Substitutions in an antibody Fv against a bacterial DUF465 domain-containing protein

Target sequence: MEQSATASLKEHLLATNDEYRELARQHQEFEARLSELTSLSYPTEEEILEESLLKKKKLLLKDKMEAIMSRYKRQVVGK

Starting heavy (HC) and light (LC) chains, each numbered sequentially: VH: EVQLQQSGPELVKPGASVKVSCKASGYTFTDYGMYWVKQNHGESLEWIAYIEPKDGITFYNQKFQGKATVTLDKSSSTAFMHLNSLTSEDSAVYYCARDDVNKPFWGQGTLVTVSA VL: QAVVTQESALTTSPGETVTLTCRSSTGAVTRGQFANWVQEKPDHLFSGLIGVTTLRGPGVPARFSGSLTGDKAVLTITGAQTEDEAIYFCALQHVASLVFGGGTKLTVL

Folding the sequences together gives this model.
């Protein structure tokens, strides 16, 4: 029930919040590129660095998405 | 409030070296990478280098390989750029900029003037 | 290496919509190049506007938006204002590398 309510809030933000939607889209693109990089048997030094930087950028995107979610929850719950 | 406060202007002779500092405040220094950028007299911008504060990994524009060396001091939340063997072509304004996914924050710039 | 090309100058009027473009010599601009838009105002005042092609930074007016359209990254100012008169740089990213465009000088008459 709690995960269902969180999933519903996430779907709401995807539909109504432009910033949240763009963060989620970019996060998904980073996930896809990371999946490609982690599948490499013999990555170049550049590919190893790219993987490290994308993991960091993905974390930053996630933190911004969670901040938006938390602000929205406080506005709704506080009423 | 995020601030990147750069060291003051430098007037130096050809062949000298300078070290530009960039002190970060208002955020967790190790959470964001740092770019260094040169603004030429024609106002064009060139990327110089990138440094990741967490592990010190650096990445240089090939044009600046051997010219610039970037370092950092985590305890003071300060990034540094050392420019060696200066010529008049190195006269420019140099910026640090915090890497972010939605808005890089820029320092105020450091004017370096190389004059005989 | 890649060359990033922008309009050298554009003129608009208050209230008009203006579109700035950012092209790459290596082909179509992709989302993986994480286009960034930076505003330079007088006295070398640089302010980030857009990161990762579309994400507006905190405090950036809603009239600024970023997108990919066709082969290029685009900055759109919907309802330009006189304070938007500035130089606008785009930067395209490959890993940690950044390649800046030459900048577009926007005049708002």
């Amino acid at each position: 029930m709690e995960q269902s309510a969180t999933a519903s809030l996430k779907e709401h933000l995807l539909a109504t919040n432009d910033e949240y939607r763009e963060l989620a889209r970019q996060h998904q693109e980073f996930e896809a590129r990371l999946s490609e990089l982690t599948s490499l048997s013999y990555p170049t030094e550049e590919e190893i660095l790219e993987e490290s930087l994308l993991k960091k950028k993905k974390l930053l995107l996630k933190d911004k998405m969670e901040a938006i979610m938390s602000r929205y929850k406080r506005q709704v719950v506080g009423k | 409030e995020v601030q990147l406060q750069q060291s003051g202007p430098e007037l130096v002779k050809p062949g000298a070296s300078v070290k530009v500092s960039c002190k970060a405040s208002g955020y967790t220094f190790t959470d964001y990478g740092m770019y260094w950028v040169k603004q030429n007299h024609g106002e064009s911008l060139e990327w110089i280098a990138y440094i990741e504060p967490k592990d010190g990994i650096t990445f240089y524009n090939q044009k600046f390989q051997g010219k610039a060396t970037v370092t950092l001091d985590k305890s003071s939340s300060t990034a540094f750029m050392h420019l060696n063997s200066l010529t008049s072509e190195d006269s420019a304004v140099y910026y640090c900029a915090r890497d972010d996914v939605n808005k890089p924050f820029w320092g105020q710039g450091t004017l370096v003037t190389v004059s005989a | 290496q890649a060359v990033v090309t922008q309009e050298s100058a554009l003129t608009t009027s208050p209230g008009e919509t203006v579109t700035l473009t950012c092209r790459s010599s290596t082909g179509a601009v992709t989302r993986g190049q994480f286009a960034n838009w930076v505003q330079e105002k007088p006295d070398h005042l640089f302010s980030g506007l857009i990161g990762v092609t579309t994400l507006r930074g905190p405090g950036v007016p809603a009239r600024f938006s970023g997108s990919l359209t066709g082969d290029k990254a685009v900055l759109t100012i919907t309802g330009a204002q006189t304070e938007d008169e500035a130089i606008y740089f785009c930067a395209l990213q490959h890993v940690a590398s950044l390649v800046f465009g030459g900048g577009t000088k926007l005049t708002v008459l």

All structures and binding outcomes here are computed predictions, not measurements.

1. HC V101F changes a CDR-H3 valine whose contacts are unknown, since the starting design cannot be placed reliably on the target. With this substitution, the binder is predicted to bind less readily. Its placement stays uncertain, so no contact explains the decline.

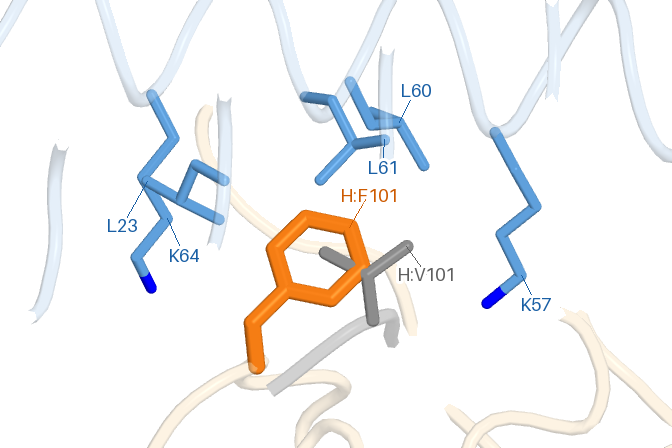
HC V101F near target L23, K57, L60, L61 and K64, with the old side chain gray, the new one orange and target residues blue. These views use one predicted model apiece and draw its polar contacts as dashes; some don't hold up in repeat predictions, and the text doesn't count them.

2. LC F34N in CDR-L1 and LC V95P in CDR-L3 replace hydrophobic residues, again without dependable contacts. The variant is likely on par with the starting design. It also lacks a trustworthy docking, so the tie says little about either position.

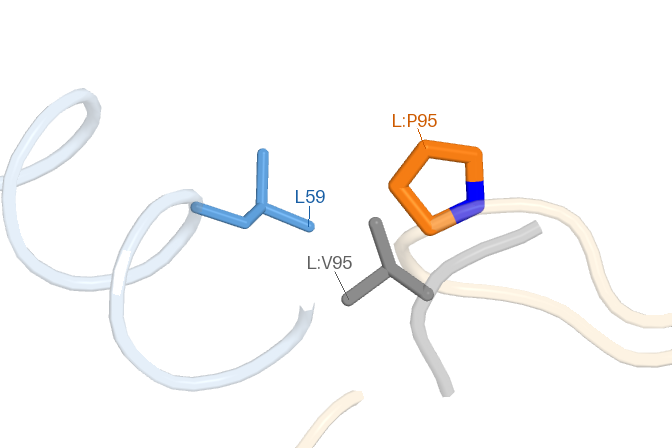
LC V95P near target L59, with the old binder overlaid on the new pose.

3. HC V101W and HC N102D alter neighboring CDR-H3 residues whose partners are undefined. All told, the variant is expected to bind more weakly. The complex remains unresolved, and the effects of the larger ring and the added charge cannot be separated.

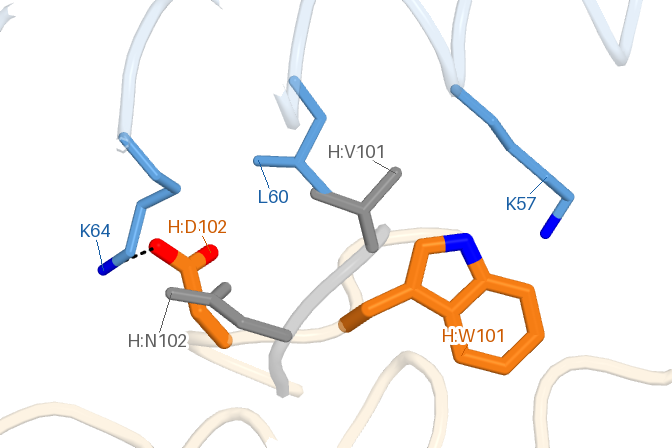
HC V101W and N102D near target K57, L60 and K64, with the old binder overlaid on the new pose.

4. LC G32L adds a side chain at a CDR-L1 glycine with no established contacts. In a word, the prediction is better, and by a wide margin. The binder now takes a definite position, with LC L32 against target F30 and R33. Leucine probably anchors the loop by covering the aromatic ring and the aliphatic stretch of the arginine. This variant becomes the current lead.

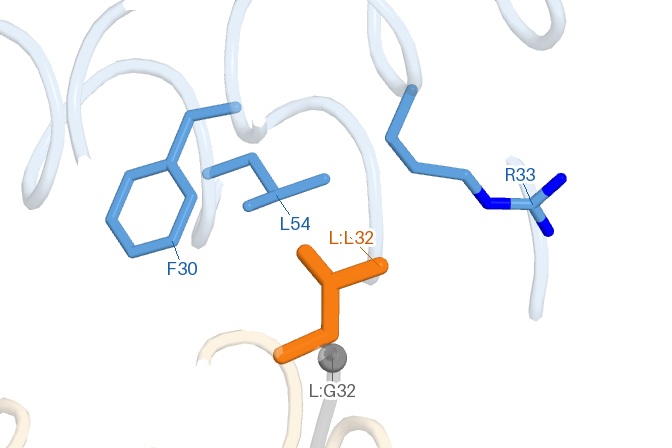
LC G32L with target F30, R33 and L54.

5. LC L32V shortens the side chain resting on target F30 and R33. This probably impairs binding severely. The docking becomes uncertain again, as it was with glycine. Valine is hydrophobic too, so the site seems to need leucine's reach or shape as well. LC L32 stays.

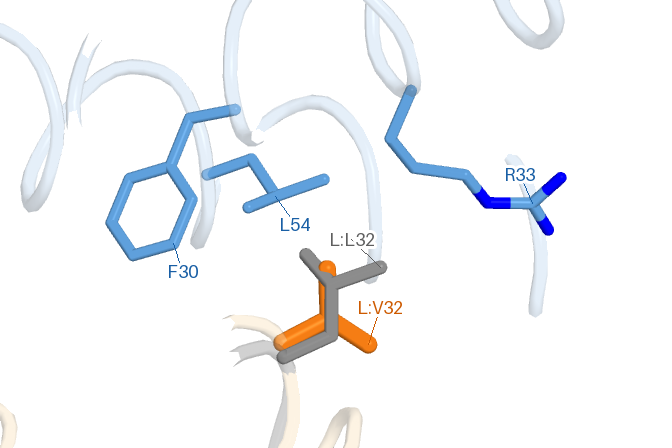
LC L32V near target F30, R33 and L54, with the variant overlaid on the earlier pose.

6. HC V101H replaces a valine touching target K57 and L60. LC R31T removes a CDR-L1 arginine that forms salt bridges with target E22 and E29 and lies along Q26 and the like-charged R25. With both, the binder is predicted to bind more readily. HC H101 meets target K56, and LC T31 hydrogen-bonds to target E29. LC T54 and L55 gain target Q26 and K64 respectively, while HC N102 eases off target L60. Relief of repulsion from R25 may outweigh the lost salt bridges, though neither substitution is isolated. Both enter the current lead.

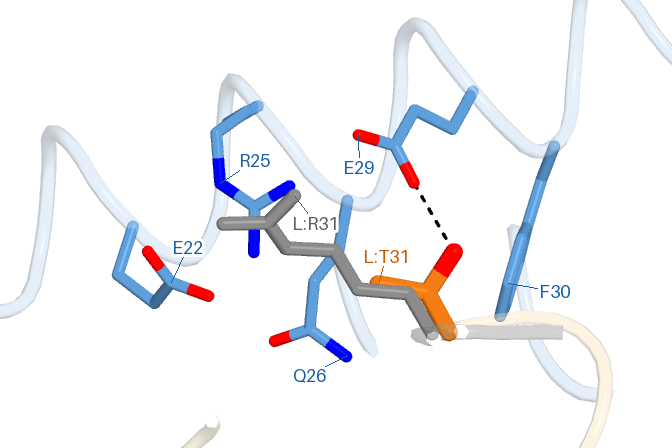
LC R31T with target E22, R25, Q26, E29 and F30.

7. LC Q93E and LC V95G alter CDR-L3, where the glutamine grazes target L53 and the valine sits against target E46, L49 and E50. The variant is likely a far poorer binder than the current lead. LC E93 forms a salt bridge with target K57, and HC E52 with target K56, but LC G95 only skims the surface. CDR-L2 loses its hold on target Q26 and L61. The new charge pairs apparently cannot replace the lost packing and hydrogen bonding.

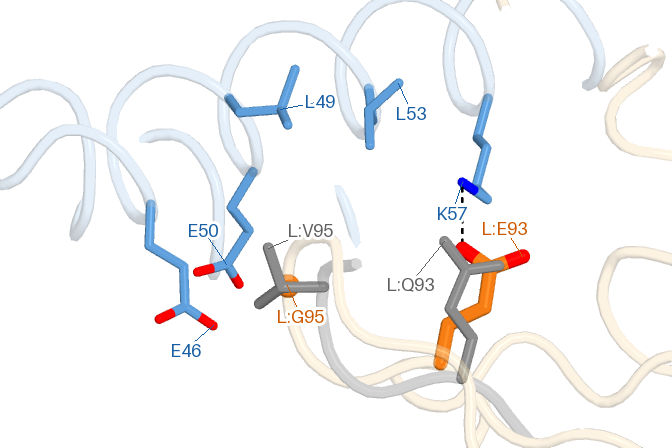
LC V95G and Q93E with target E46, L49, E50, L53 and K57.

8. LC T31D replaces the threonine hydrogen-bonded to target E29, and LC L55F the CDR-L2 leucine against target L60, L61 and K64. Overall, the variant is expected to bind more weakly. LC D31 pairs with target R25 and hydrogen-bonds to Q26, but sits near the like-charged E22. LC F55 trades target K64 for L23, and LC T54 leaves target Q26. Either charge repulsion or the ring's bulk could be responsible.

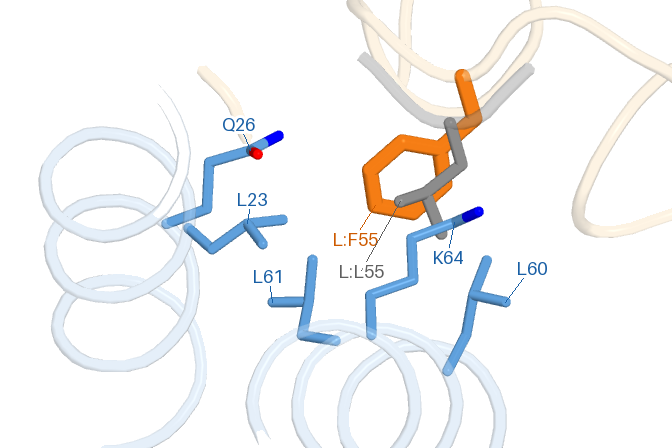
LC L55F with target L23, Q26, L60, L61 and K64.

9. LC V52T accompanies LC L55F in CDR-L2. The valine touches target F30 and K57 and makes a backbone hydrogen bond to Q26; the leucine lies on target L60, L61 and K64. The predicted result, in a word, is worse. LC T52 keeps the bond but loses target K57, and LC F55 shifts toward target E22, L23 and Q26. HC D99 gains a salt bridge to target K57, yet CDR-H2 gives up contacts with target E45, E46 and L49. Both phenylalanine variants decline, hinting that the ring unsettles the fit, although it is never tried alone.

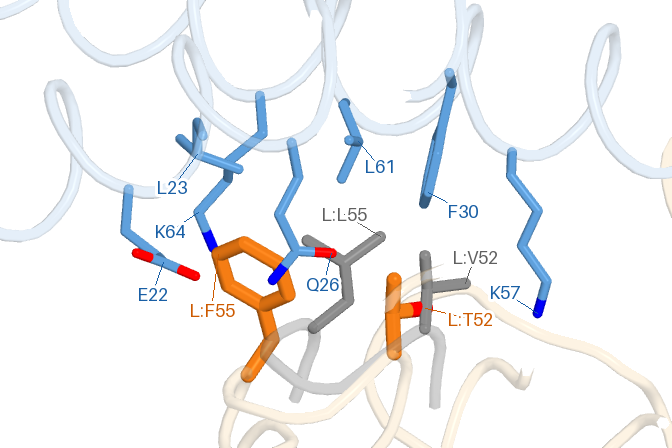
LC L55F and V52T with target E22, L23, Q26, F30, K57, L61 and K64.

10. HC Y50R replaces a CDR-H2 tyrosine on target L49, and HC N102E an asparagine that just brushes target L60. Together they probably improve binding. HC R50 keeps the L49 contact, while HC E102 lies along target L60 and forms a salt bridge with K64. HC D100 gains a backbone hydrogen bond to target K57 and LC F34 reaches target L53, though LC L55 loses target K64. Glutamate's length and charge plausibly suit the adjacent leucine and lysine, but the credit cannot be divided. Both substitutions join the current lead.

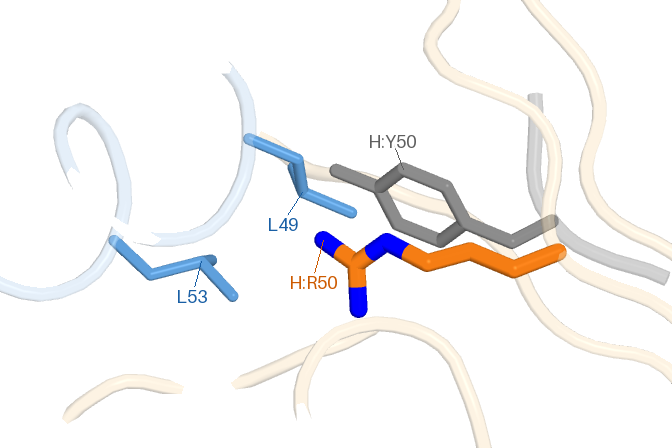
HC Y50R with target L49 and L53.

11. HC G56D changes a CDR-H2 glycine with no lasting target contact. The binder is predicted to bind about as before. The aspartate finds no partner either, which probably explains the tolerance. The current lead is kept.

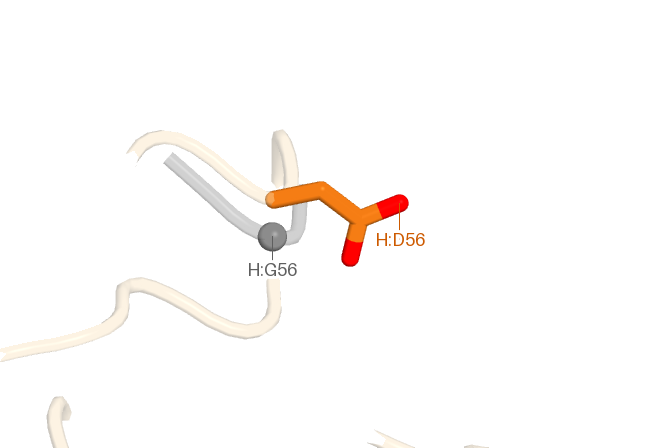
HC G56D, with no target residue close enough to draw.

12. HC I57K replaces a CDR-H2 isoleucine against target E45, and LC A96V a CDR-L3 alanine lightly touching target E46 and L49. The variant is likely on par with the current lead. The lysine adds a salt bridge to E45 and the valine sits more firmly on E46 and L49, while LC F34 loses target L53. Gains and losses may cancel, and neither substitution is retained.

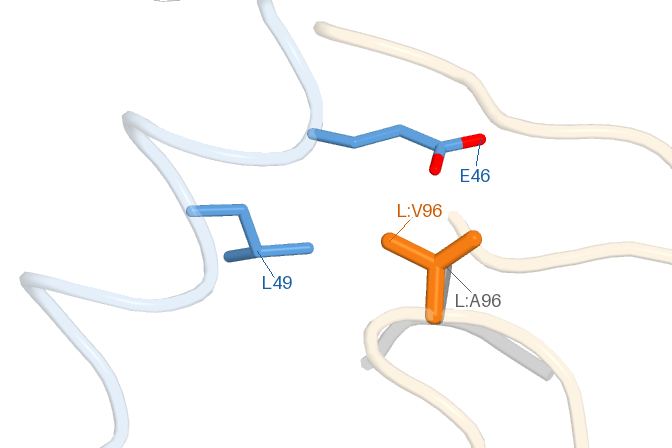
LC A96V with target E46 and L49.

13. HC G56D returns with LC Q93E; the glycine has no steady partner, and the glutamine grazes target L53. All told, the variant is expected to bind much more weakly. Neither acid holds a target contact, and the binder shifts, losing the backbone hydrogen bonds to target K57 and Q26 and the LC F34 contact with target L53. Since G56D alone is neutral, Q93E is the likely cause, perhaps because a charge is poorly accommodated beside this hydrophobic patch.

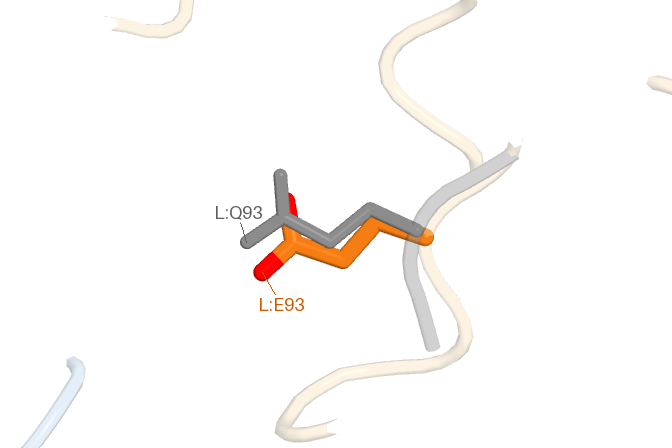
LC Q93E with the old binder overlaid on the new pose and no target residue close enough to draw.

14. HC I57K, at the isoleucine on target E45, is paired with LC S97H, at a CDR-L3 serine without a stable contact. In a word, the forecast is neutral. The lysine touches E45 without a salt bridge this time, and the histidine hydrogen-bonds to target E46. Such polar contacts may be too exposed to water to add much. The current lead stands.

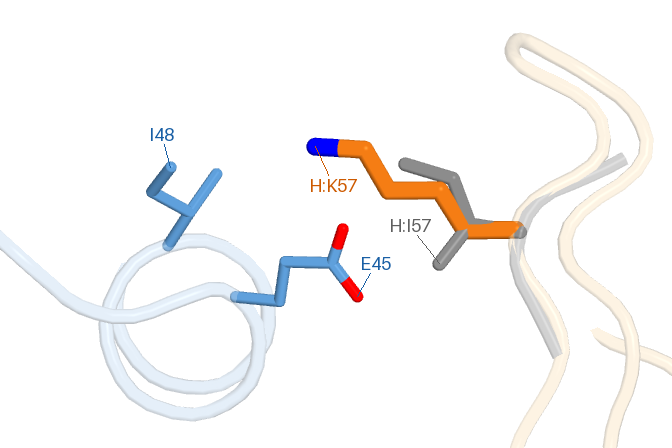
HC I57K with target E45 and I48.

15. HC K103Q changes a CDR-H3 lysine with no steady partner, and LC V95G removes the side chain on target E46, L49 and E50. The pair probably impairs binding greatly. HC Q103 makes no lasting contact, and the binder moves so that LC G95 brushes target L60. CDR-H2 contacts with target E46 and L49 go, as does the backbone bond to target K57. Both V95G variants fall steeply, suggesting that valine helps seat the docked binder, though each carries another substitution.

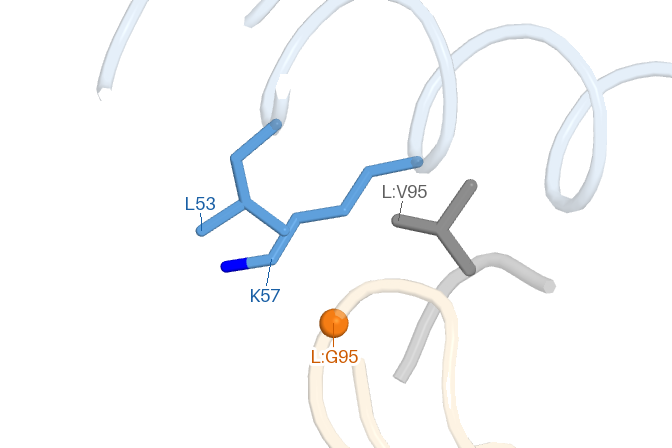
LC V95G near target L53 and K57, with the old binder overlaid on the new pose.

16. HC I57R and LC A96R replace the isoleucine on target E45 and the alanine skimming target E46 and L49. The binder is now predicted to bind less readily. HC R57 reaches target T38 and forms a salt bridge with E51, while LC R96 meets target I48. HC F59 leaves target E46, and the backbone bonds to target K57 and Q26 disappear. Lysine and valine are tolerated at these respective positions, so the larger arginines may pull the binder out of register.

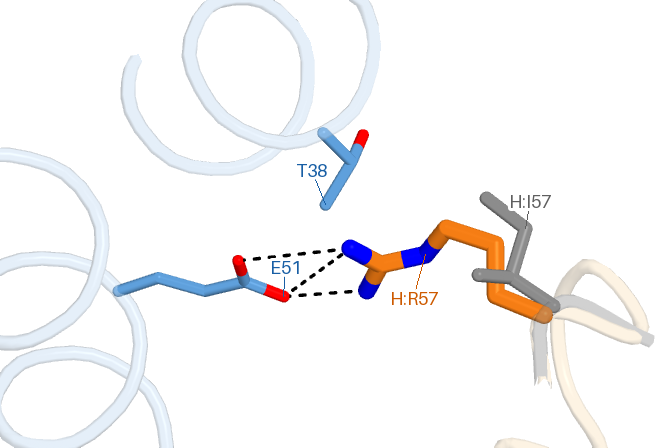
HC I57R near target T38 and E51, with the old binder overlaid on the new pose.

17. LC S97H is tried alone, at the serine that has no regular partner. The variant is likely a match for the current lead. HC Y32 picks up target K56, but the histidine's earlier bond to target E46 does not recur, suggesting that it is marginal. The serine stays.

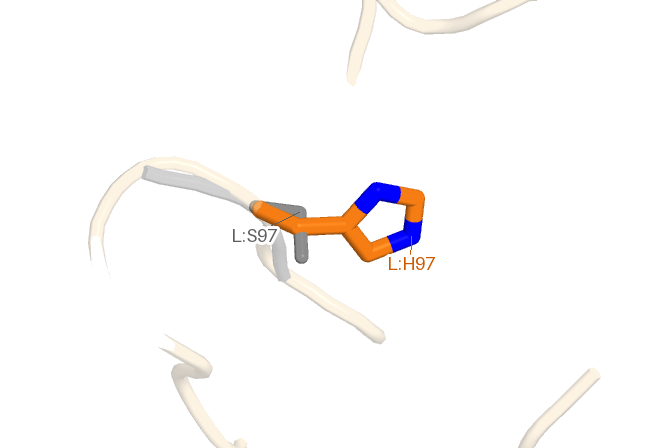
LC S97H, with no target residue close enough to draw.

18. LC T30S trims a CDR-L1 threonine with no steady contact, and LC L55I reshapes the leucine on target L60 and L61. On balance, the variant is expected to bind about the same. The serine remains unengaged, and the isoleucine touches target L61 and K64. A similarly sized aliphatic side chain appears to serve equally well, and the current lead is unchanged.

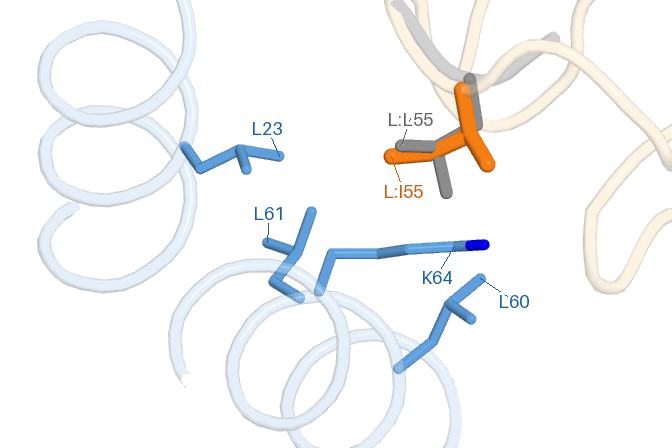
LC L55I with target L23, L60, L61 and K64.

The best design is variant 10, carrying HC Y50R, V101H and N102E with LC R31T and G32L. It has a confidently modelled interface and is predicted to bind far better than the start.

Final sequences: VH: EVQLQQSGPELVKPGASVKVSCKASGYTFTDYGMYWVKQNHGESLEWIARIEPKDGITFYNQKFQGKATVTLDKSSSTAFMHLNSLTSEDSAVYYCARDDHEKPFWGQGTLVTVSA VL: QAVVTQESALTTSPGETVTLTCRSSTGAVTTLQFANWVQEKPDHLFSGLIGVTTLRGPGVPARFSGSLTGDKAVLTITGAQTEDEAIYFCALQHVASLVFGGGTKLTVL

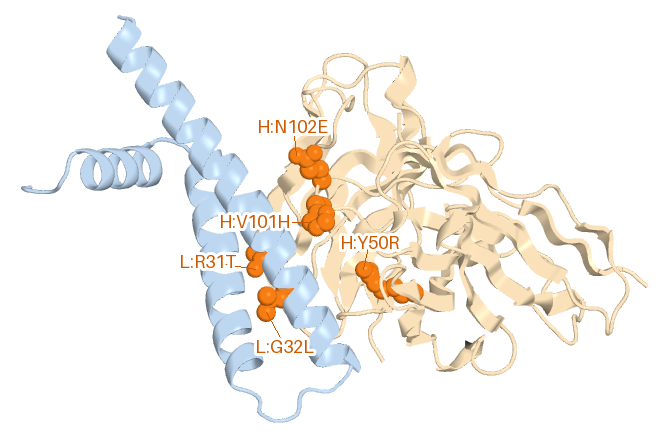
The final complex, with the target pale blue, the binder pale orange and side chains that differ from the start as orange spheres.

The predictions favor a binder that covers the hydrophobic residues of the target's helices and makes polar contacts around them. The clearest preference is leucine at LC 32, against target F30 and R33; glycine and valine both fall far short. LC F34 covers target F30, L53, L54 and K57, with LC V52 alongside. Leucine or isoleucine at LC 55 suits the area around target L61. LC V95 and HC F59 provide hydrophobic bulk at target E46 and L49, supported by HC R50 and E52 on L49 and HC I57 on E45.

Among polar contacts, the predictions favor small neutral side chains at LC T31 and T54, hydrogen-bonded to target E29 and Q26 respectively, and a long acid at HC 102 for target K64, with HC H101 beside it on target L60. The preferences at LC 31 and HC 50, 101 and 102 rest on paired substitutions. The backbone hydrogen bonds from LC V52 to target Q26 and from HC D100 to target K57 are worth preserving, as several weaker variants lose them.

The predictions argue against glutamate at LC 93 and, with less certainty about the individual cause, glycine at LC 95, phenylalanine at LC 55, a charge at LC 31, and arginines together at HC 57 and LC 96. HC 56 and LC 30 and 97 tolerate the changes tried but offer no gain. An extra salt bridge brings no predicted benefit here when it comes at the cost of existing packing and backbone bonds.